The target is a flavodoxin-like domain-containing protein from Oerskovia.

Target sequence: MEAVVIYESMFGNTAEIARAVAGGLSEQLDVRTVEVSSRTPGDDVLGADLIVIGGPTHAFGMSRLASREEAAGRRPGNPTVDRGIREWLDALADDASGRFGATFDTRVKAVKHLPGSAARAADRVARRHGLSPADSPHSFYVEGMEGPLCPGEVERAREWGRELGRTALLARQSTS

Starting minibinder sequence: SGAWRDYFDGFTEEEVEEFVKATREVFKDDPEVLKRFDKAFYNLEDPDNQDELTRVLLLFEEYIIQM

Computed backbone of the complex, before any changes:
């Protein structure tokens, strides 16, 4: 069984969570990580049984061109802003049935009482493309848009990856 | 109207109401930002207003972090 962790990251925090999730998954599954780029989603997920999708929460949802442009103005080095997990999911083939999905985000701690997150929005779209959820959406908290990650979040992400790996193996055995 | 449903995919009406109330409280002393919010939120059929709402909501996040 193989998993892929697809992620969007502008300040490194979501990439760090993606690596921790992949580390936990690797205890049970073969795992790779892929940053969102201009490649087609079909190439990114080729051979994977579990697709984990993660991105930062912007404006209570998945990033948009306008929010990525605003965030890029804060980061030296002019990061690529044209694609995030929203565009990646929109390009995912409608026939993803037979695969499992899971979603995560990084999200500012100060707004955790308010509704909306990138993981929640991504989960809805992933299910519309036919992915079967392996777990509910998960948020990992940052102190601010640029970070840092709140204490304990990397460890929590690694443990969630272990749980996903166990869940995916059990679900595969149930459907055989 | 229901145009916010496309922007806030998956929100219930109650969640959007809670969100609007929170936004007005955060910006209660900044009438220029409240005007931007009102224009954008109530005219989301226009893609330019979706972009503007996104920018206002990033200000909301910044403001709340510094409170």
């Amino acid at each position: 069984m193989e998993a892929v962790v697809i992620y969007e990251s502008m300040f490194g925090n979501t990439a760090e969570i993606a690596r921790a999730v992949a580390g936990g998954l690797s205890e049970q599954l073969d795992v790779r990580t892929v940053e969102v780029s201009s490649r087609t989603p079909g190439d990114d997920v080729l051979g994977a049984d579990l697709i984990v999708i993660g991105g930062p929460t912007h404006a209570f949802g998945m990033s948009r061109l306008a929010s990525r442009e605003e965030a890029a103005g804060r980061r030296p080095g002019n990061p690529t802003v044209d694609r995030g997990i929203r565009e990646w999911l929109d390009a995912l083939a409608d026939d993803a049935s037979g695969r499992f999905g899971a979603t995560f985000d990084t999200r500012v701690k100060a707004v955790k009482h308010l509704p909306g997150s990138a993981a929640r929005a991504a989960d809805r779209v992933a299910r519309r493309h036919g992915l079967s959820p392996a777990d509910s959406p998960h948020s990992f908290y940052v102190e601010g848009m640029e970070g840092p990650l709140c204490p304990g979040e990397v460890e929590r992400a690694r443990e969630w990856g272990r749980e996903l790996g166990r869940t995916a193996l059990l679900a595969r055995q149930s459907t055989s | 109207s229901g145009a916010w449903r496309d922007y806030f995919d998956g929100f219930t009406e109650e969640e959007v109401e809670e969100f609007v109330k929170a936004t007005r409280e955060v910006f209660k002393d900044d009438p220029e930002v409240l005007k931007r919010f009102d224009k954008a939120f109530y005219n989301l059929e226009d893609p330019d207003n979706q972009d503007e709402l996104t920018r206002v909501l990033l200000l909301f996040e910044e403001y709340i972090i510094q409170m």

All structures and effects on binding described here are inferred by computation, not measured.

Trial 1 applies p.Phe19Tyr + p.Leu58Pro to the starting binder. Phe19, in helix 2, rests against target Phe60, while Leu58, in helix 4, lies against target Ser67 and Glu70. The variant ranks lower than the start. Tyr19 adds a hydrogen bond to the backbone of target Ala59, but Pro58 touches only that alanine. Proline probably strains helix 4, although the pairing leaves its share of the loss uncertain.

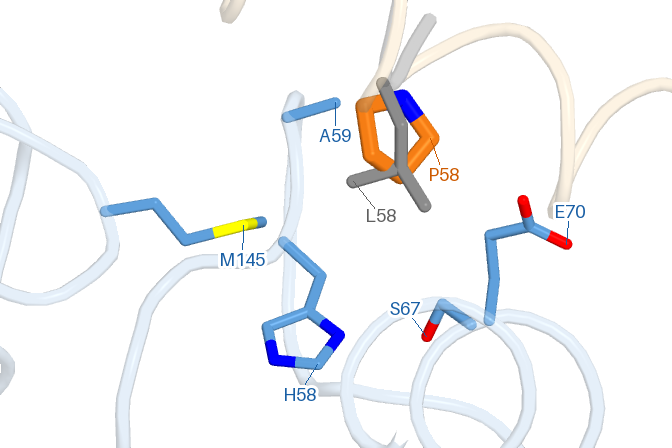
The p.Leu58Pro replacement, old side chain gray and new orange, with target Ala59, Ser67 and Glu70 in blue. Each close-up shows one of several predicted models, with close polar atoms joined by dashes; only those that persist from model to model count as bonds in the text.

Trial 2 is p.Phe11Lys + p.Glu62Trp. Binder Phe11 sits in a loop against target Pro115 and Gly116, and Glu62 forms a salt bridge from helix 4 to target Arg74. The pair is predicted to destabilize the complex greatly. No reliable bound arrangement emerges, so there are no new contacts to interpret, but giving up an aromatic contact and a charge pair together is a plausible cause.

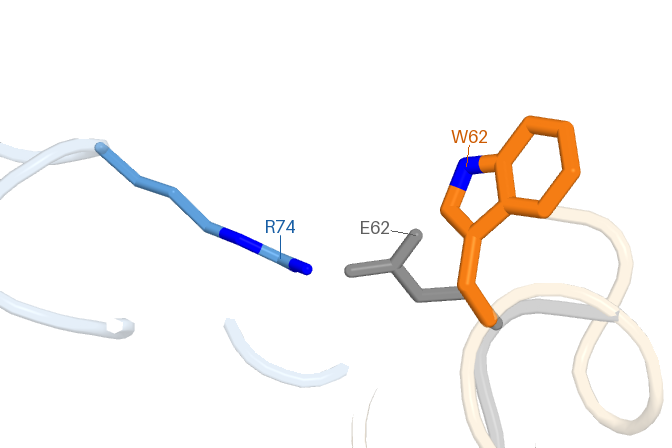
The p.Glu62Trp replacement beside target Arg74, with the variant superimposed on the earlier pose.

In trial 3, p.Asp9Thr + p.Leu57Val changes a loop aspartate that pairs with target Arg124 and Arg128, and a helix 4 leucine that contacts target Ala59 and Phe60. This design ranks far lower. Val57 keeps the same partners, whereas Thr9 only grazes the target helix bearing the arginines. The lost salt bridges are the visible suspect, though valine is also shorter than leucine and less comfortable in a helix.

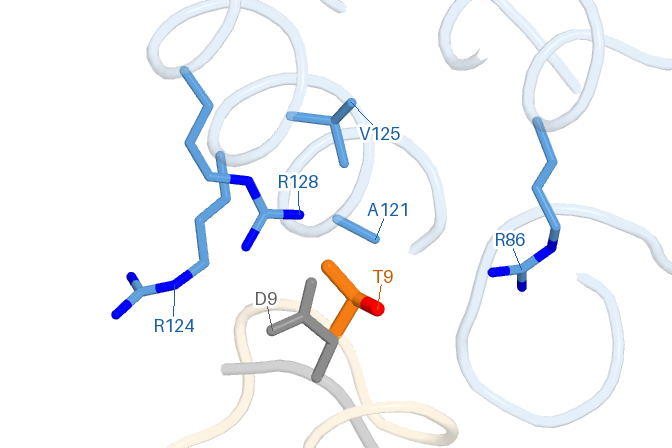
The p.Asp9Thr replacement with target Ala121, Arg124, Val125 and Arg128.

Trial 4, p.Asp9Trp + p.Asp51Leu, alters the same arginine-pairing Asp9 along with binder Asp51, which meets target Ala66 from helix 4. Predicted binding is sharply diminished, and the binder cannot be placed with confidence. Two acids have become hydrophobic residues, which may be a poor match for a surface so rich in arginine.

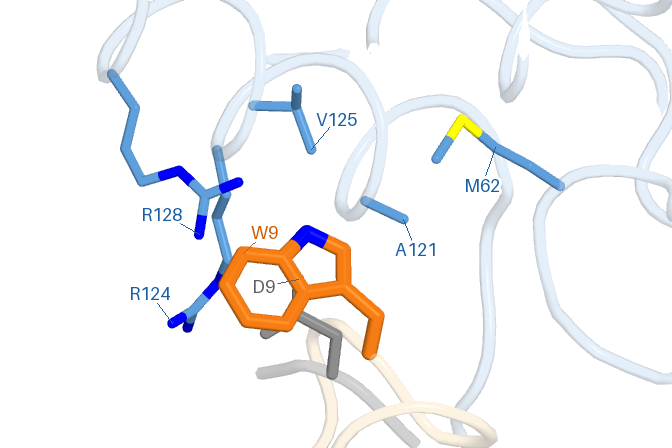
The p.Asp9Trp replacement near target Met62, Arg124 and Arg128.

Trial 5 makes the single replacement p.Glu61Leu in helix 4, where the glutamate only brushes target residues Thr57 to Phe60 and Met145. The complex is predicted to be strongly destabilized. Yet Leu61 gains packing against target Val111 and Met145, and binder Ile65 also reaches Met145. These contacts do not explain the loss, and they show that added hydrophobic contact need not improve a design.

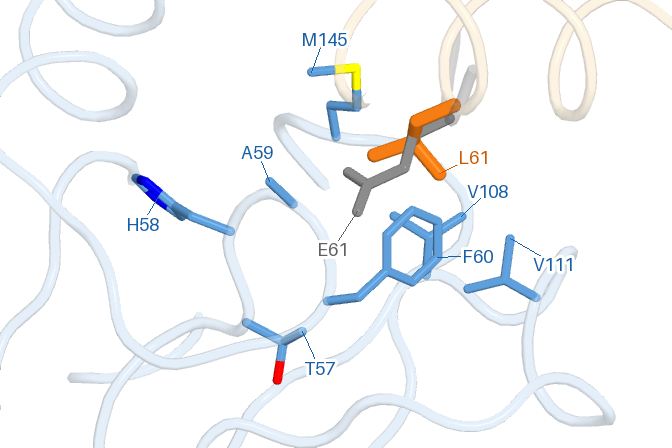
The p.Glu61Leu replacement among target Phe60, Val108, Val111 and Met145.

Trial 6 combines p.Asp9Pro + p.Gln66Lys. Binder Asp9 bridges to target Arg124 and Arg128, while Gln66, near the end of helix 4, has no consistent partner. The combination ranks lower. Pro9 lies against target Ala121, Arg124 and Val125, and Lys66 remains unengaged. Nonpolar packing may compensate for part of the lost charge pairing, but apparently not all of it.

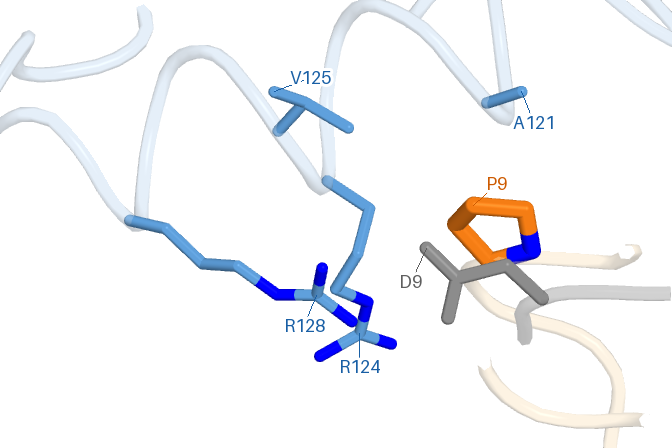
The p.Asp9Pro replacement beside target Ala121, Arg124, Val125 and Arg128.

With p.Phe11Lys + p.Asp51Met, trial 7 changes the binder's loop contact with target Pro115 and Gly116 and its helix 4 contact with target Ala66. It ranks much lower and yields no trustworthy pose. Both variants carrying Lys11 thus behave alike. A positive charge near target Arg120 could be unfavorable, though neither trial tests the lysine alone.

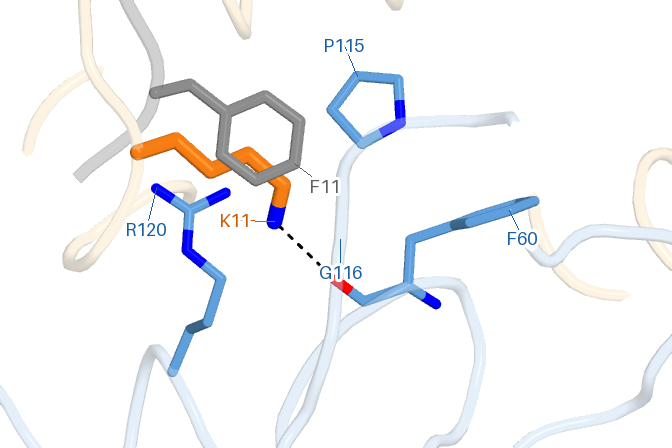
The p.Phe11Lys replacement with target Phe60, Pro115, Gly116 and Arg120.

Trial 8 is p.Tyr7Phe + p.Ile65Gln. Tyr7, in binder helix 1, leans on target Arg64 and hydrogen-bonds to it through its own backbone, while Ile65 in helix 4 touches target Val108. The replacements are predicted to diminish binding. Phe7 retains the packing without the hydrogen bond, and Gln65 leaves Val108 for target Gly144 and a bond to the backbone of Met145. Since the bond from Tyr7 does not use its hydroxyl, its loss suggests a small shift in position. Either replacement could be responsible for the drop.

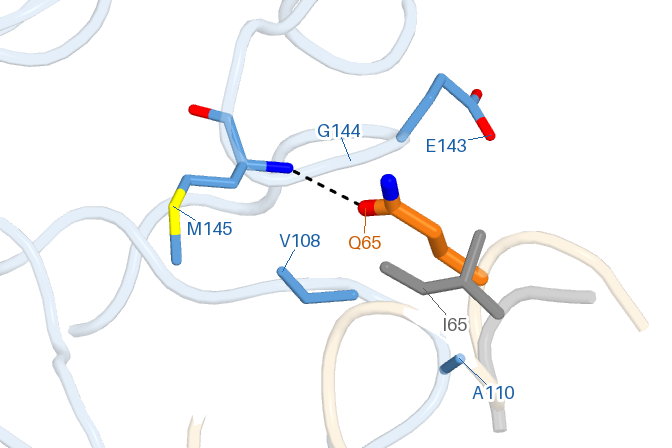
The p.Ile65Gln replacement near target Val108, Gly144 and Met145.

Trial 9 introduces p.Phe11Leu + p.Glu18Leu. Binder Phe11 covers target Pro115 and Gly116, and Glu18, in helix 2, makes only glancing contact with target His113, Leu114 and Pro115. A large destabilization of the complex is predicted, with no dependable binding geometry. Hydrophobicity alone may not substitute for a flat ring at position 11, but removing an acid near a basic surface could also matter.

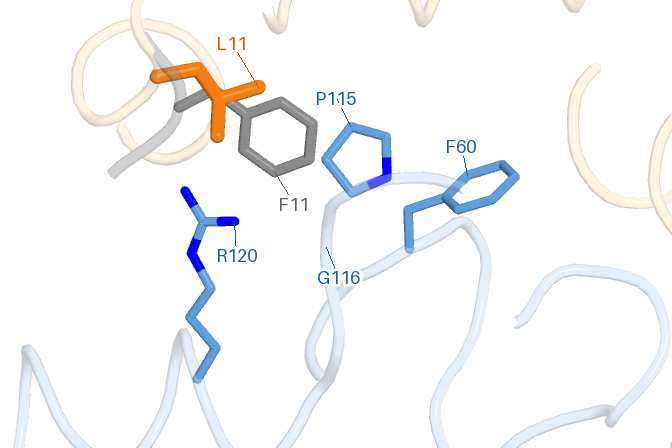
The p.Phe11Leu replacement overlaid on the earlier pose, with target Phe60, Pro115, Gly116 and Arg120.

Trial 10, p.Asp9Ile + p.Phe11Asp, changes both the binder loop's link to target Arg124 and Arg128 and its contact with Pro115 and Gly116. The result ranks far lower. Asp11 forms salt bridges to target Arg120 and Arg124, and Ile9 makes a backbone-to-backbone hydrogen bond with target Gly116. However, binder Tyr7 and Gly10 lose their backbone bonds to target Arg64 and Arg120, respectively. The loop seems to slide, and its new salt bridges apparently do not repay what is lost.

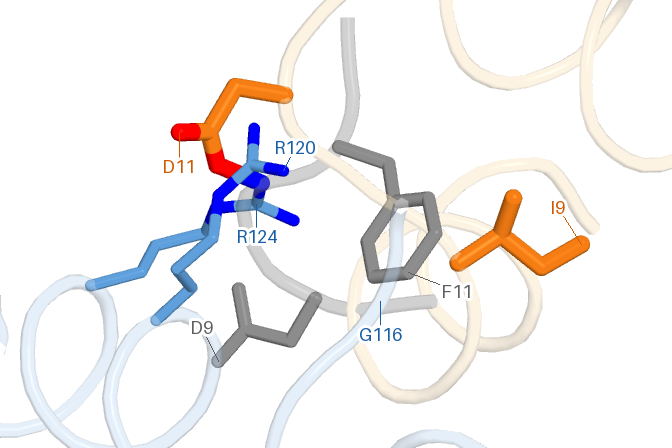
The p.Asp9Ile + p.Phe11Asp replacements with target Gly116, Arg120 and Arg124, the old binder superimposed on the new pose.

Trial 11 tests p.Glu61Thr alone, at the helix 4 glutamate that skims target Thr57 to Phe60 and Met145. It is predicted to stabilize the complex, and this variant succeeds the start as the running best. Thr61 now touches target Val108. A compact, uncharged side chain may fit this largely nonpolar spot better than either the charged glutamate or the bulkier leucine of trial 5.

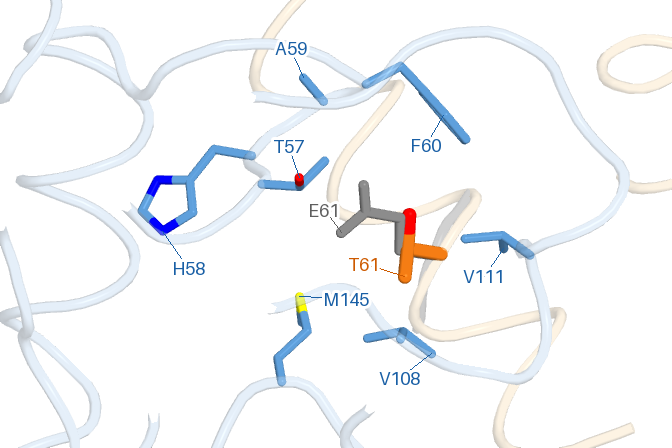
The p.Glu61Thr replacement among target Phe60, Val108, Val111 and Met145.

On that Thr61 background, trial 12 adds p.Leu57Tyr + p.Glu62Gln. Both sit in helix 4, with Leu57 against target Ala59 and Phe60 and Glu62 paired with target Arg74. The variant ranks far lower than the running best. Tyr57 keeps the leucine's partners, but Gln62 has no salt bridge and merely grazes target Met145. Binder Phe60 also parts from target Phe60. Crowding by the tyrosine and loss of the charge pair are both credible causes.

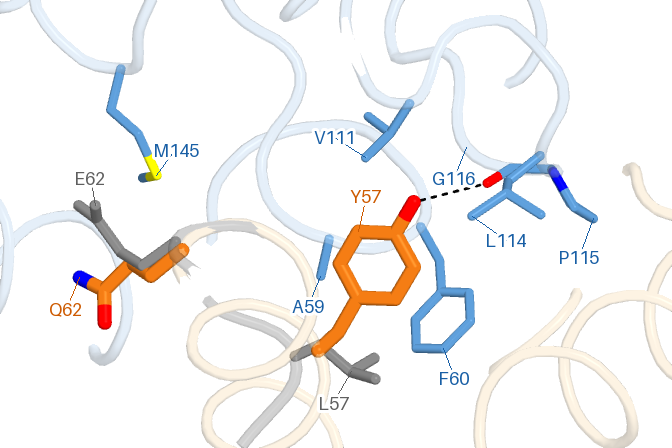
The p.Leu57Tyr + p.Glu62Gln replacements with target Ala59, Phe60, Leu114 and Met145.

Trial 13 is p.Tyr7Leu + p.Phe60Leu. Binder Tyr7 holds target Arg64 by packing and a backbone hydrogen bond, and binder Phe60, in helix 4, meets target Phe60 and Leu114. Together the replacements are predicted to diminish binding severely. The pose is too uncertain to assign contacts, so it is only an inference that removing two rings leaves too little packing surface.

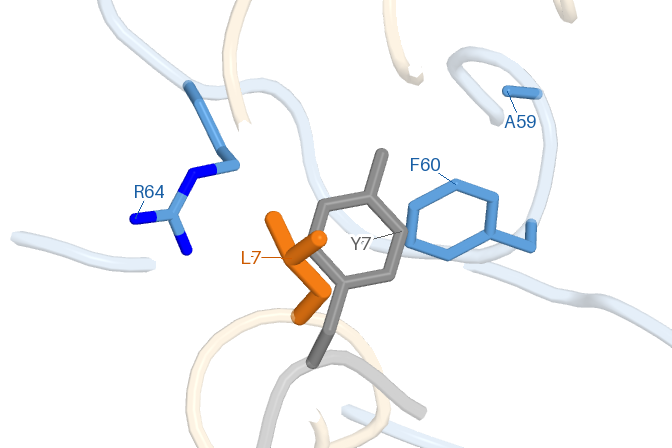
The p.Tyr7Leu replacement beside target Ala59, Phe60 and Arg64.

Trial 14, p.Phe60Leu + p.Tyr63Lys, again changes the ring that meets target Phe60 and Leu114, now with a helix 4 tyrosine that has no regular target contact. This pair ranks higher, and both replacements join Thr61 in the running best. Leu60 still touches target Phe60 but no longer Leu114, and Lys63 finds no lasting partner, so the contacts offer no clear reason for the gain. Because Leu60 is acceptable here, suspicion for trial 13 falls mainly on Leu7.

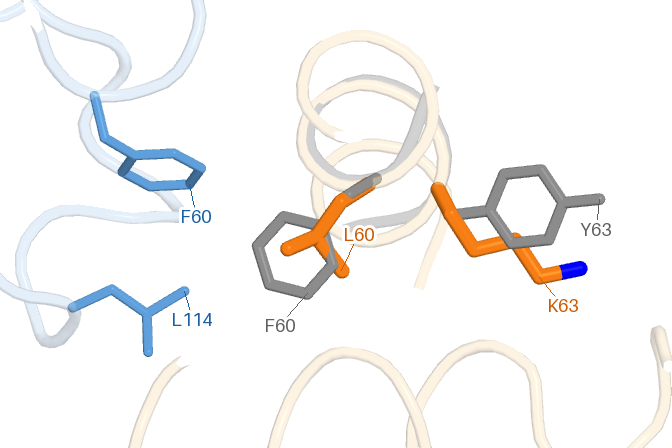
The p.Phe60Leu + p.Tyr63Lys replacements with target Phe60 and Leu114.

In trial 15, p.Ile65Thr changes the helix 4 residue lying against target Val108. Predicted binding is essentially unchanged, and the running best keeps Ile65. Thr65 only brushes target Val108, Ala110 and Glu143, while binder Thr61 and Glu62 lose touch with target Met145. Close packing at this end of the helix seems to contribute little, at least when a small, branched side chain remains.

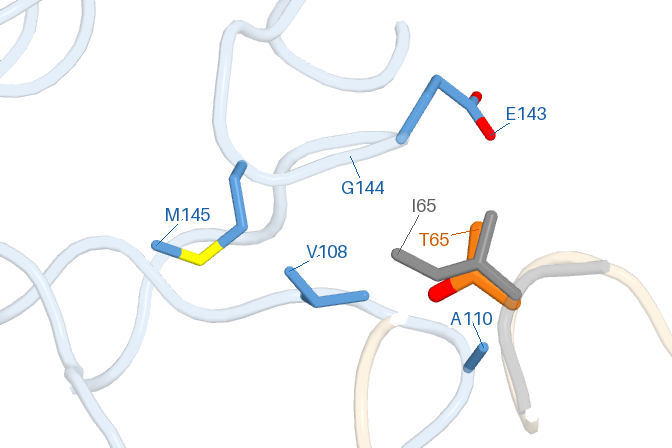
The p.Ile65Thr replacement near target Val108, Ala110, Glu143 and Met145.

Trial 16 makes only p.Phe11Gln, at the binder loop's ring over target Pro115 and Gly116. The replacement is predicted to destabilize the complex. Gln11 hydrogen-bonds to the backbone of Gly116, but the ring's packing is gone, and binder Phe19 also loses contact with Pro115. This trial isolates position 11 and suggests that an aromatic face against the proline is worth more than one polar bond, consistent with the lysine, leucine and aspartate variants.

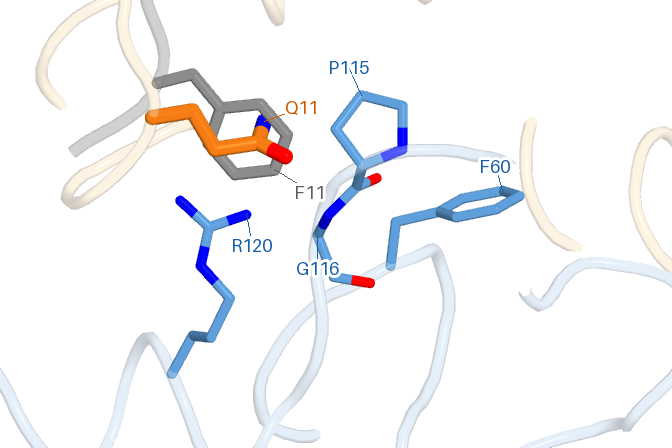
The p.Phe11Gln replacement with target Phe60, Pro115, Gly116 and Arg120.

Trial 17 brings p.Phe19Ile + p.Leu58Gln. In the running best, Phe19 of helix 2 contacts target Phe60, Leu114 and Pro115, and Leu58 of helix 4 contacts target Ser67 and Glu70. The pair is predicted to boost binding, and both are carried forward. Ile19 retains target Phe60 and Pro115, while Gln58 lies against target His58 and Ser67 and hydrogen-bonds to the backbone of Ala59. Binder Ile65 gains target Gly144 and Met145, although binder Arg55 loses a salt bridge to target Glu70, and binder Glu62 comes close to that like charge. Satisfying a backbone polar group may outweigh these costs, but neither replacement can be credited alone.

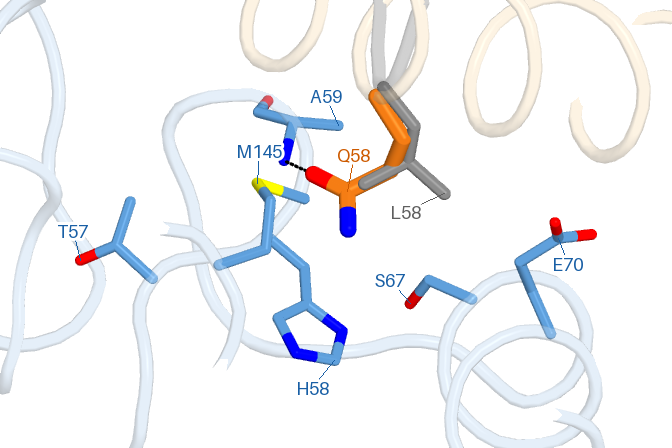
The p.Leu58Gln replacement among target His58, Ala59, Ser67 and Glu70.

Trial 18 is p.Gly10Trp + p.Gln58His. The binder's loop Gly10 scarcely reaches target Arg120 and Arg124, and Gln58 touches target His58 and Ser67 while bonding to Ala59. The variant ranks lower. Trp10 spreads over target Ala121, Arg124, Val125 and Arg128 and makes a backbone bond to Arg120, while the new histidine exchanges the Ala59 bond for one to target Arg74. Binder Asp9 abandons its two arginines for target Arg86. The tryptophan probably displaces the aspartate, and either that or the lost Ala59 bond could account for the decline.

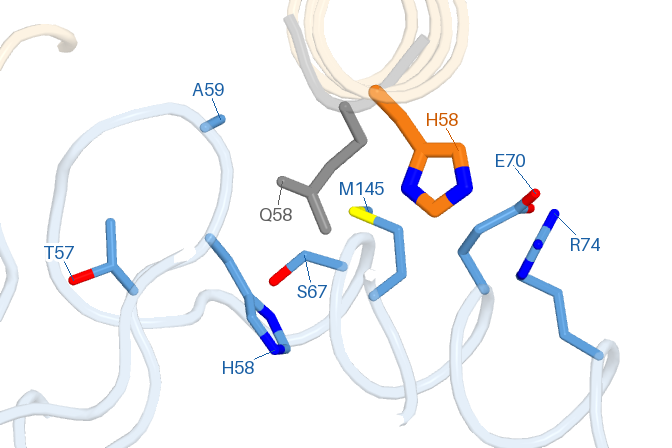
The p.Gln58His replacement with target Ala59, Glu70, Arg74 and Met145.

The overall best is the design from trial 17, which carries p.Phe19Ile + p.Leu58Gln + p.Phe60Leu + p.Glu61Thr + p.Tyr63Lys. It ranks far higher than the start, and its interface is predicted with confidence.

Final minibinder sequence: SGAWRDYFDGFTEEEVEEIVKATREVFKDDPEVLKRFDKAFYNLEDPDNQDELTRVLQLLTEKIIQM

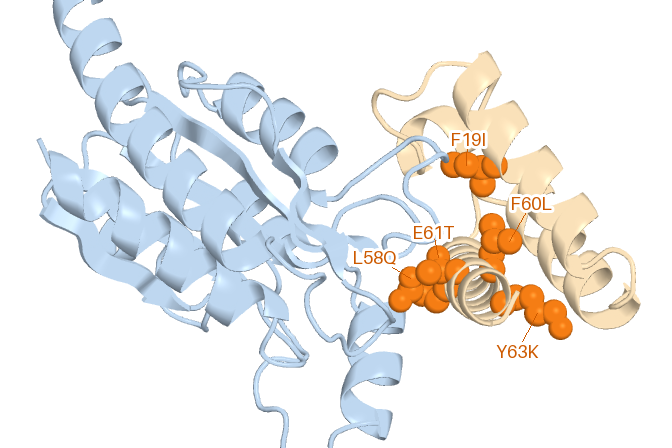
The whole final complex, with the target pale blue, the binder pale orange and side chains that differ from the start as orange spheres.

The predictions favor a binder that meets the target's arginines with acids and covers the nonpolar surface around target Phe60 and Pro115. Binder Asp9 pairs with target Arg124 and Arg128, Glu15 with Arg120, and Glu62 with Arg74, although none of these acids is tested alone. Binder position 11 is best left as phenylalanine against target Pro115 and Gly116, and paired trials support tyrosine at position 7 against target Arg64. Around target Phe60, the favored design uses the medium-sized aliphatic residues Ile19, Leu57 and Leu60. It also has a compact, neutral threonine at position 61 and a glutamine at 58 that can bond to the target backbone, while position 65 accepts isoleucine or threonine.

The predictions argue against leucine at binder position 61 and against giving up the ring at 11. Less directly, they disfavor removing the acids at 9 and 62, putting proline at 58 within helix 4, and adding bulky rings at 10 or 57. Extra contacts are not favored in themselves, especially when they displace the loop's existing salt bridges and packing.